# Fitting a minibinder to a PhoU domain protein

The surface this binder covers is a largely helical face of a bacterial PhoU domain-containing protein, where hydrophobic side chains lie among polar and charged ones. All structures and binding changes here are model predictions, and experiments might disagree.

Target sequence: MVVLRKSIEDLHRDLVVSCTLVESMVSDAVRAVSGASGFFEDLNLQGEILHQRESSLEKQCLELLTLHQPVAGDLRRIAAVLKVARELKNISRLAVDIAQFASYFSSSTCASLVGQLESMGYLAARSISDSIEAYIREDILLMQTVFETRTTVAEQLIDVMQLLQEVVREQKQAVTEAVYLLECARSLAALTDHSSEVAAHVYYLKHGEILPRKRRAA

Starting binder: SPGADIFERIVRKLQDLARKIGFSRDYRRWLDDVLRRLERARRRGDYRDVRRFLERSRRDVRRDQRDPDMRRFLLALIDALIYLVDKA

In silico complex, binder last:
């Protein structure tokens, strides 16, 4: 009992370190959207570090589940660490993808599309930070804010898709860059999906139930 | 529900713009078909048919679309729609 609780506390501490790394990776990826360069090699290295940390956390979670047969709240805490660590890995891969897509377009070519991406990037980075804080503090109200941000960013993806139709019709020389802008926008929307999954574990920890996706946006 | 309607809003906005700026009749018909399948999927709570249709559309565009700019646009659009369907 005491040994198990200490091990759960150590898992949480390690998970928080991974959360900090992911926030930094998302911040750098969003800066790449605005035209900052030189991030891609560093992001790849950070992604590898996060992958190794996630693998270690996963192994530790499975060992505790196998060896101790935890019940009730202890089981939910270990399961949440396992699932949140997987979400952080998915977020880190998206951050690398976003920076890569951003290397293929210029802010001067499709200024209105880049402006939309910058807005989406700000909200996605905020959503990641809010989801991590909601999870750590078990804050239901902040969880709901993360769900609302997901809806906003999904609607912004619609606007990018409409602008891309205009680019295809009016500025054929910019189509290749606009396609990479759309891939970037889709990846930013996917970040907010993963941050919503992280935040939803607040409900799981408090209630023992997984909040269905259909009940998250109201 | 508001969350369930987001794909239908996307396709309706794309249709409205495509009619306004003069996209081909084939493109507009394809969007109409996507919308009809989305409406059916929403009523039934099952998005597998529209997802399979979008996957087939992606293969057909790769095989048949000869204009490289239009091909890139259609593939990116289909991938975005598949993404949204997968989150329904």
């Amino acid at each position: 009992m005491v040994v198990l609780r200490k091990s759960i506390e150590d898992l949480h501490r390690d998970l928080v370190v991974s959360c900090t790394l992911v926030e930094s990776m998302v911040s750098d990826a969003v800066r790449a959207v605005s035209g900052a360069s030189g991030f891609f090699e560093d992001l790849n290295l950070q992604g590898e570090i996060l992958h190794q940390r996630e693998s270690s956390l996963e192994k530790q979670c499975l060992e505790l589940l196998t060896l101790h047969q935890p019940v009730a709240g202890d089981l939910r805490r270990i399961a949440a660490v396992l699932k949140v660590a997987r979400e952080l890995k998915n977020i880190s891969r998206l951050a690398v993808d976003i920076a890569q897509f951003a290397s293929y377009f210029s802010s001067s070519t499709c200024a209105s599309l880049v402006g939309q991406l910058e807005s989406m990037g700000y909200l996605a980075a905020r959503s990641i930070s809010d989801s991590i804080e909601a999870y750590i503090r078990e804050d239901i109200l902040l969880m709901q804010t993360v769900f609302e941000t997901r809806t906003t960013v999904a609607e912004q993806l619609i606007d990018v898709m409409q602008l891309l139709q205009e680019v295809v019709r009016e500025q054929k020389q910019a189509v290749t860059e606009a396609v990479y802008l759309l891939e970037c926008a889709r990846s930013l929307a996917a970040l907010t999906d993963h941050s919503s999954e992280v935040a939803a574990h607040v409900y799981y920890l408090k209630h023992g139930e997984i909040l269905p996706r259909k009940r998250r946006a109201a | 529900s508001p969350g369930a309607d987001i794909f239908e809003r996307i396709v309706r906005k794309l249709q409205d713009l495509a009619r306004k700026i003069g996209f081909s009749r084939d493109y507009r018909r394809w969007l109409d078909d996507v919308l009809r399948r989305l409406e059916r999927a929403r009523r039934r709570g099952d998005y597998r048919d529209v997802r399979r249709f979008l996957e087939r559309s992606r293969r057909d565009v790769r095989r048949d679309q000869r204009d490289p700019d239009m091909r890139r646009f259609l593939l990116a659009l289909i991938d975005a729609l598949i993404y949204l369907v997968d989150k329904a």

Residues numbered up to 88 belong to the binder, and those from 150 onward to the target. Each round is compared with the working design, the best so far.

## Round 1

What does L17A/L77K do, given that L17 rests against target Q162 and Q165, and L77 against M161?

Computed binding goes down sharply, with no reliable placement of the binder. A charge beside hydrophobic M161 is probably costly, though shortening L17 may hurt too.

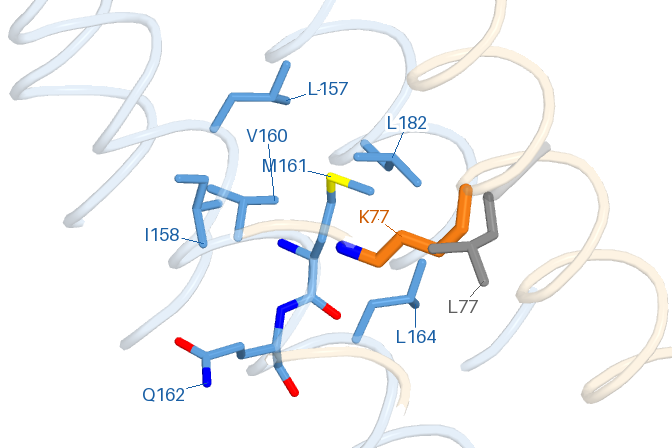
L77K overlaid on the earlier pose near M161 and L182, with the old side chain gray, the new one orange and target residues blue. These views use one predicted model apiece and draw its polar contacts as dashes; the text goes by what most predictions agree on, which may be fewer bonds.

## Round 2

L17 meets Q162 and Q165, loop residue D67 grazes K172, and A76 sits against V179. How does L17M/D67F/A76D fare?

Computed binding goes far down, and the pose becomes uncertain. Aspartate beside nonpolar V179 is a plausible cause, but is not tested alone.

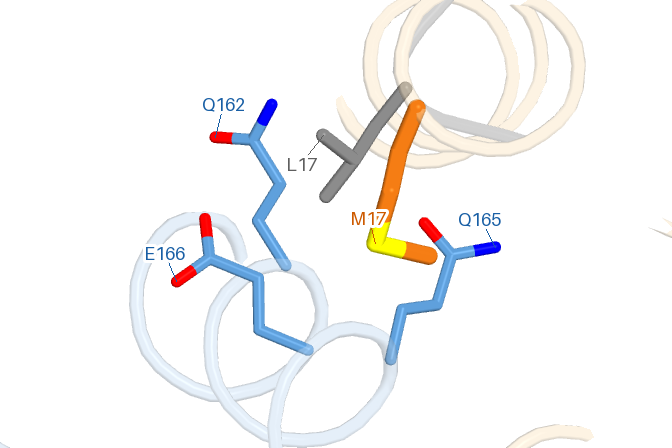
L17M overlaid on the earlier pose near Q162, Q165 and E166.

## Round 3

What follows from L31Y/A80L, where L31 has no lasting target contact and A80 lies against M161?

No dependable pose emerges, and computed binding goes down steeply. Leucine may crowd the interface, or tyrosine may disturb the binder's fold.

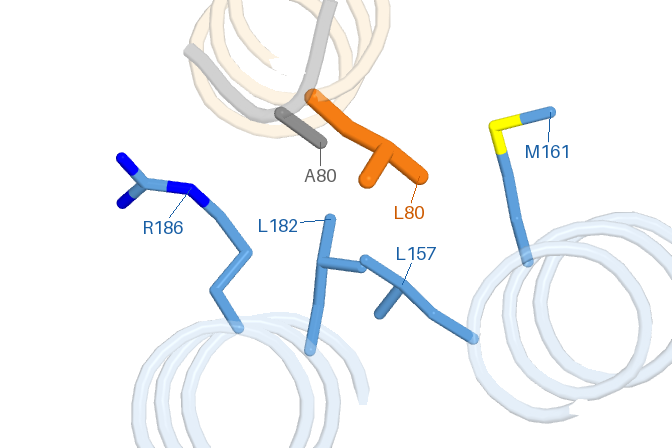
A80L with target L157, M161, L182 and R186.

## Round 4

In helix 1, I6 touches A154, while I10 touches I158 and M161. What does I6F/I10L change?

Computed binding holds about level. F6 adds I158 and L10 loses M161, so these hydrophobic swaps may simply redistribute the packing.

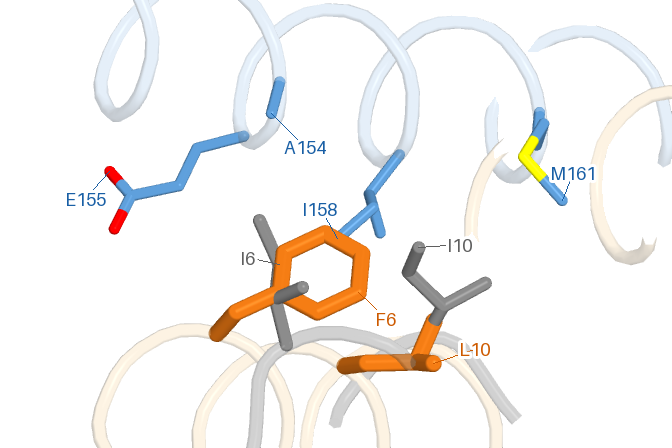
I6F/I10L with target A154, I158 and M161.

## Round 5

I21 lies against R169, with a backbone hydrogen bond to it, while R37 makes no steady target contact. What comes of I21L/R37E?

Computed binding goes up greatly, and this becomes the working design. L21 keeps both interactions and adds E166, which L17 now touches too, and L14 gains a backbone hydrogen bond to Q165. Leucine's different branching may seat helix 1 better, although E37 could contribute indirectly.

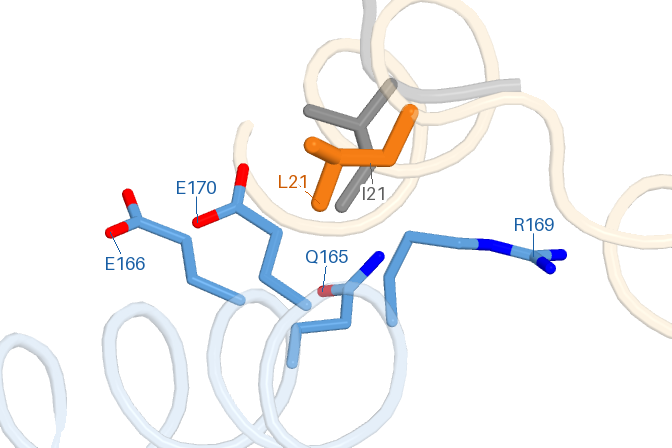
I21L with target Q165, E166, R169 and E170.

## Round 6

How does the binder respond to I10A/E39R/V50A, when only I10 has steady target contacts, with I158 and M161?

Up goes computed binding, by a wide margin, and all three mutations are carried forward. A10 retains only I158, while I6, R9 and K13 gain packing with A154, E155 and I158 respectively. Alanine may let helix 1 settle closer, but R39 and A50, still off the interface, could share the credit.

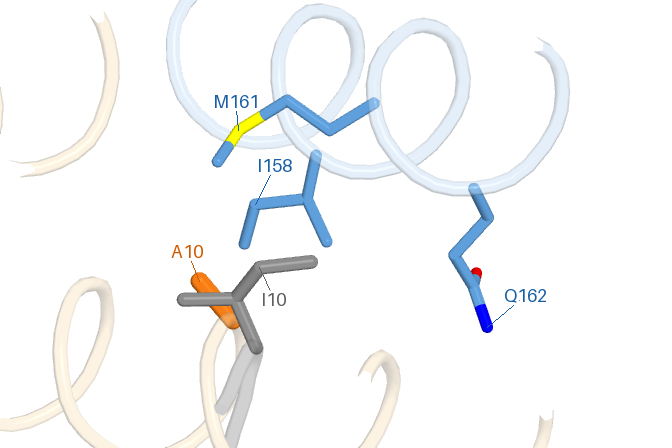
I10A with target I158, M161 and Q162.

## Round 7

Loop residue G22 makes a backbone hydrogen bond to R169, R72 touches T176, and L77 meets M161. What does G22S/R72A/L77F bring?

Computed binding goes down heavily. S22 loses the hydrogen bond and A72 leaves T176. F77 extends to Q165 and L182, yet helix 1 sheds contacts, so the ring may wedge the partners apart, or the loop may need glycine.

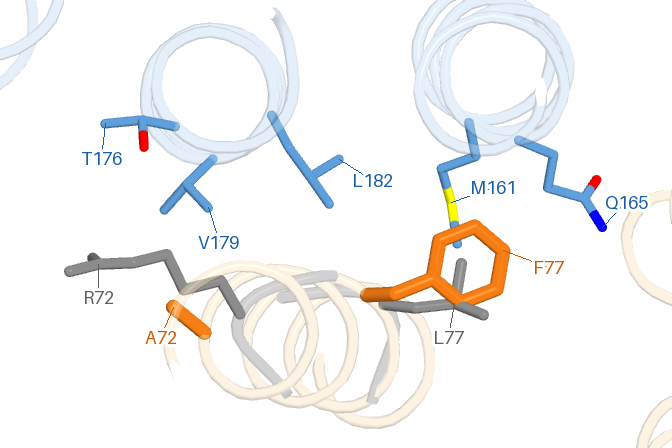
L77F/R72A with target M161, Q165, T176, V179 and L182.

## Round 8

What about M70W/K87R, given that M70 only brushes V168 and K87 forms a salt bridge with D193?

Computed binding stays about the same. W70 rests against V168 to no evident benefit. R87 preserves the salt bridge, though its positive charge lies near R150.

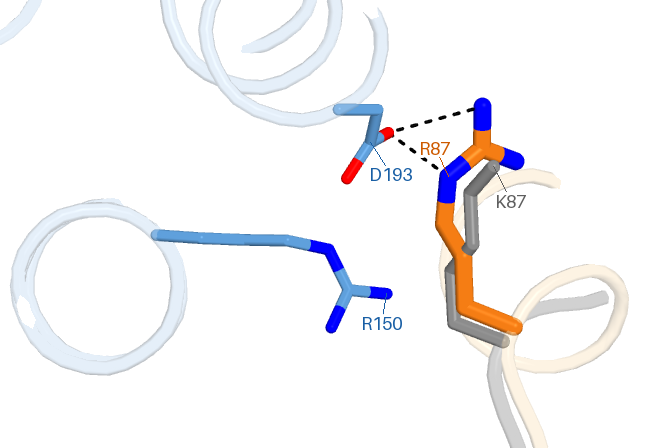
K87R with target R150 and D193.

## Round 9

K13 touches I158 and Q162, and L21 spans Q165, E166 and R169. Where does K13R/L21H lead?

Computed binding goes down. R13 gains a salt bridge with D159, but H21 keeps only R169, and G22 loses its hydrogen bond. Polar histidine may fill leucine's place poorly.

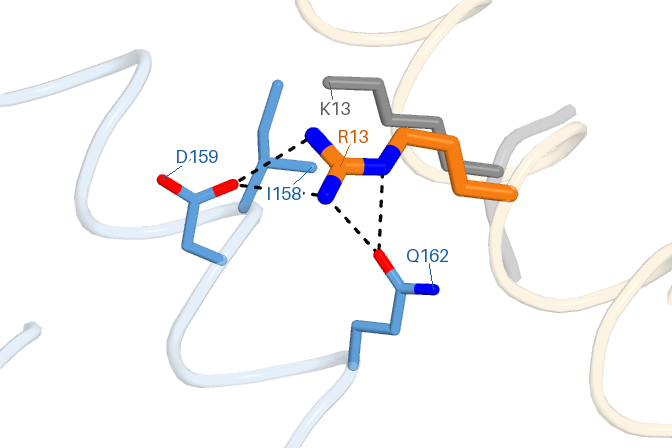
K13R with target I158, D159 and Q162.

## Round 10

What happens with G22E/F73L, when G22 hydrogen-bonds to R169 and F73 nestles among L164, Q165 and V168?

The pair sends computed binding far down. E22 hardly reaches R169 despite their opposite charges, and L73 trades Q165 for V175 and V179. Serine at 22 also lost the hydrogen bond, suggesting the loop relies on glycine's flexibility, though losing the aromatic ring may matter too.

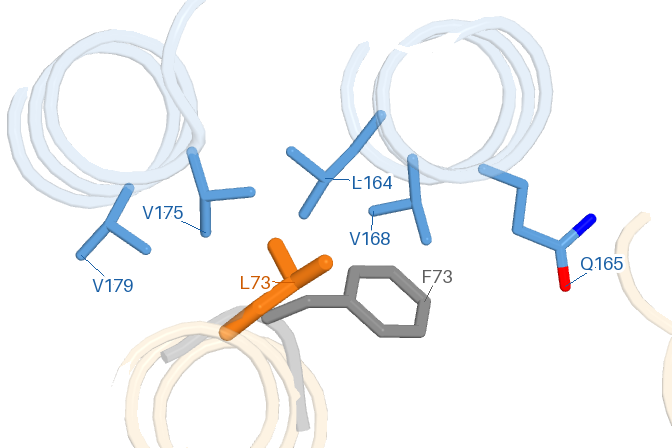
F73L with target L164, Q165, V168, V175 and V179.

## Round 11

L14 covers M161, Q162 and Q165, and D69 in helix 4 touches V175. What is the effect of L14E/D69E?

Computed binding goes down markedly. E14 makes new hydrogen bonds with Q162 and Q165, and E69 reaches K172. Those gains probably cannot repay the cost of stripping water from a carboxylate beside M161.

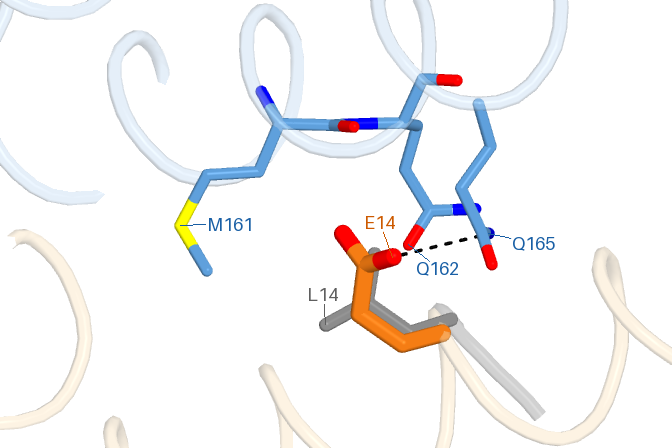
L14E with target M161, Q162 and Q165.

## Round 12

How does L21Y/K87H compare, with L21 lying across Q165, E166 and R169, and K87 paired with D193?

Here computed binding goes down a long way. Y21 loses Q165, while H87 hydrogen-bonds to D193 and R150 but forms no salt bridge. A poorly fitting ring at 21 and the missing charge at 87 could each contribute.

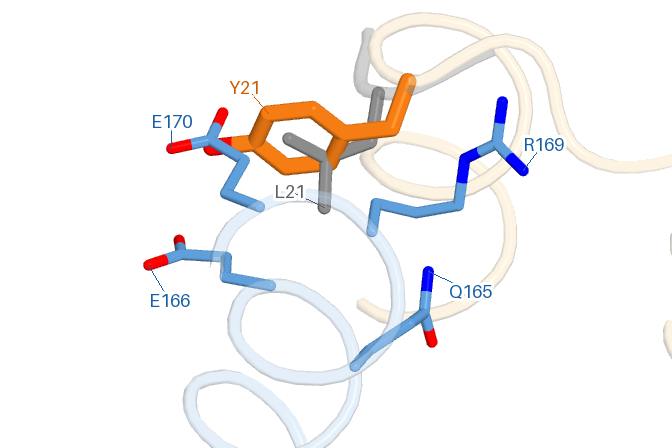
L21Y with target Q165, E166, R169 and E170.

## Round 13

In helix 4, R72 contacts T176 and L84 contacts M161. What does R72E/L84F yield?

Computed binding is essentially unchanged. E72 hydrogen-bonds to T176, and F84 adds L157 and I158. The charge reversal and the larger hydrophobe both seem tolerated, unless their effects cancel.

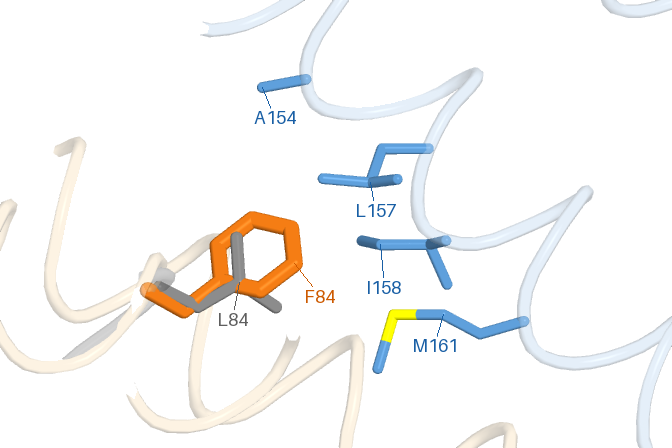
L84F with target L157, I158 and M161.

## Round 14

K13 lies along I158 and Q162, and K87 pairs with D193. What happens when K13R/K87R replaces both lysines?

Computed binding scarcely moves. R13 bridges to D159 and R87 to D193, while R9 loses packing with E155. Since K13R appears tolerated here, L21H is the likelier cause of the decline in round 9.

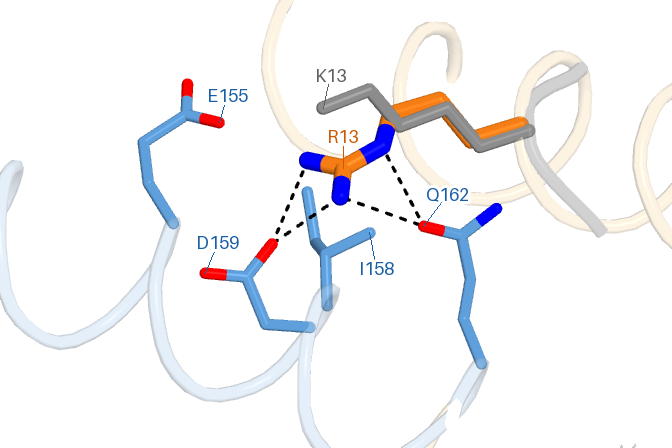
K13R with target E155, I158, D159 and Q162.

## Round 15

D69 touches V175, and D79 sits near the similarly charged E183. Y83 lies among L157, R186, A189 and A190, hydrogen-bonding to D193 and the A189 backbone. What does D69A/D79Y/Y83R do?

Computed binding goes down drastically, leaving the binder's position unresolved. Losing tyrosine's snug fit and placing a positive charge near R186 may outweigh any relief of repulsion at E183.

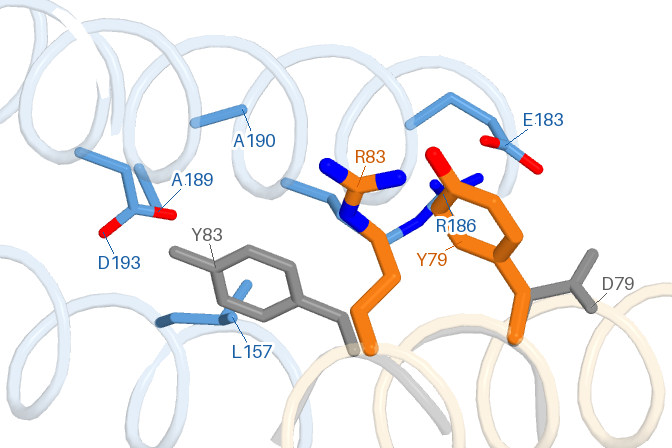
Y83R/D79Y overlaid on the earlier pose near E183, R186, A189 and D193.

## Round 16

And K13T/Y83Q, which replaces the lysine along I158 and Q162 and the tyrosine reaching from L157 to D193?

Computed binding goes far down, without a trustworthy pose. Glutamine can hydrogen-bond but lacks the ring's broad surface. Together with round 15, this suggests Y83 is an anchor, although neither round changes it alone.

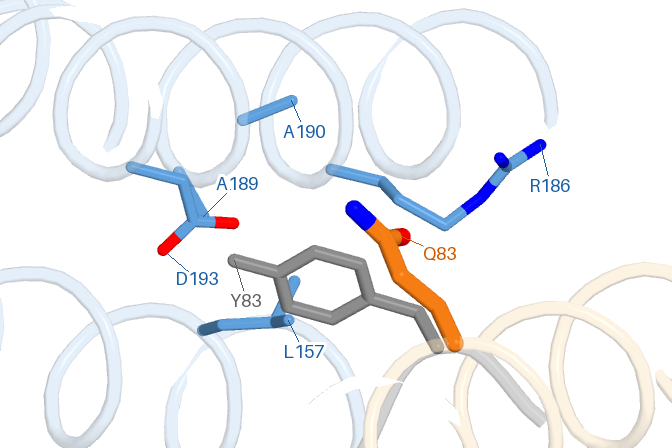
Y83Q overlaid on the earlier pose near L157, R186, A189 and D193.

## Round 17

A10 sits against I158, and K87 forms its salt bridge with D193. How does A10T/K87Y perform?

With this pair, computed binding goes down. T10 adds M161 as its neighbours lose the packing gained in round 6. Y87 leaves D193 for R150, T151 and A154. Either the added bulk at 10 or the lost salt bridge may be responsible.

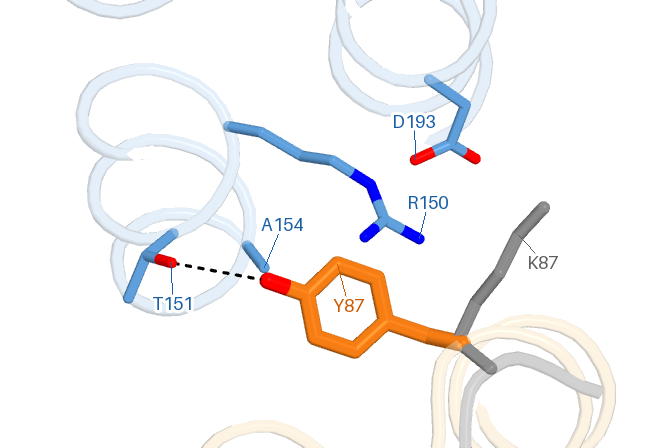
K87Y with target R150, T151, A154 and D193.

## Round 18

L14 meets M161, Q162 and Q165; L21 meets Q165, E166 and R169; and A80 meets M161 and L182. What results from L14Y/L21R/A80G?

Computed binding goes down. Y14 hydrogen-bonds to the I158 backbone, and R21 forms salt bridges with E166 and E170, but G80 retains only glancing contacts and R9 and K13 lose packing. Lost close fit probably outweighs the new polar bonds.

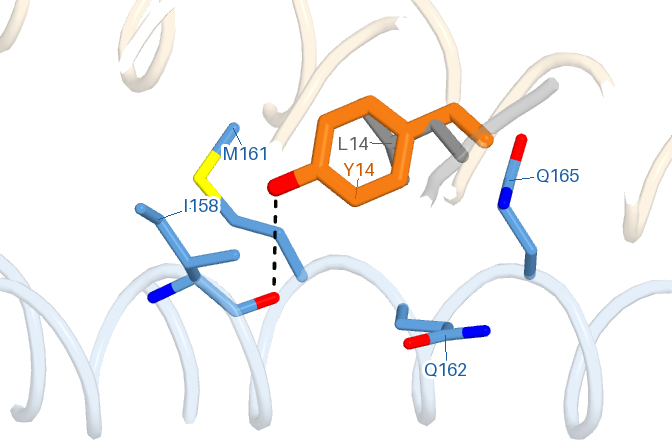
L14Y with target I158, M161, Q162 and Q165.

## What this target wants

The best design is that of round 6, carrying I10A/I21L/R37E/E39R/V50A. Its modelled interface is confident, and its computed binding is far above the starting design's.

Final binder: SPGADIFERAVRKLQDLARKLGFSRDYRRWLDDVLRELRRARRRGDYRDARRFLERSRRDVRRDQRDPDMRRFLLALIDALIYLVDKA

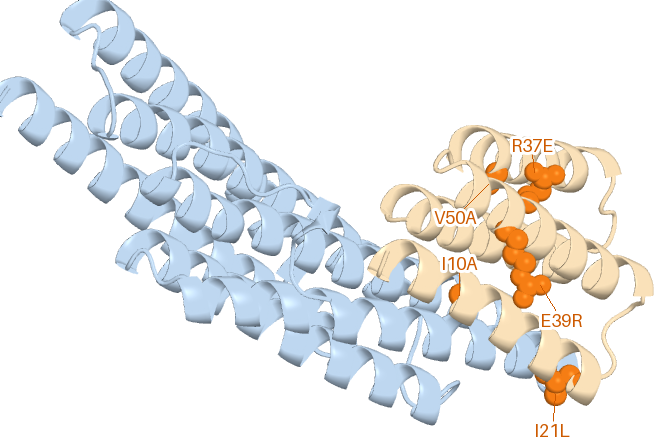
The final complex, with the target pale blue, the binder pale orange and side chains that differ from the start as orange spheres.

Because mutations always came in groups, each preference is an inference. The predictions favor a hydrophobic center around target M161, built from binder L14, L77, A80, L81 and L84, with F73 beside L164 and V168 and small A76 against V179. Along helix 1, they favor alanine at 10 against I158, lysine or arginine at 13, and leucine at 17 and 21, followed by glycine at 22 for the backbone bond to R169. Toward the end of helix 4, they favor tyrosine at 83 and lysine or arginine at 87, both engaging D193. Positions 6, 70, 72 and 84 appear more forgiving.

The predictions argue against charges at 14, 76 or 77, extra bulk at 77 or 80, glycine at 80, and replacing L21, G22 or Y83. Added hydrogen bonds and salt bridges do not appear to compensate for a disturbed close fit.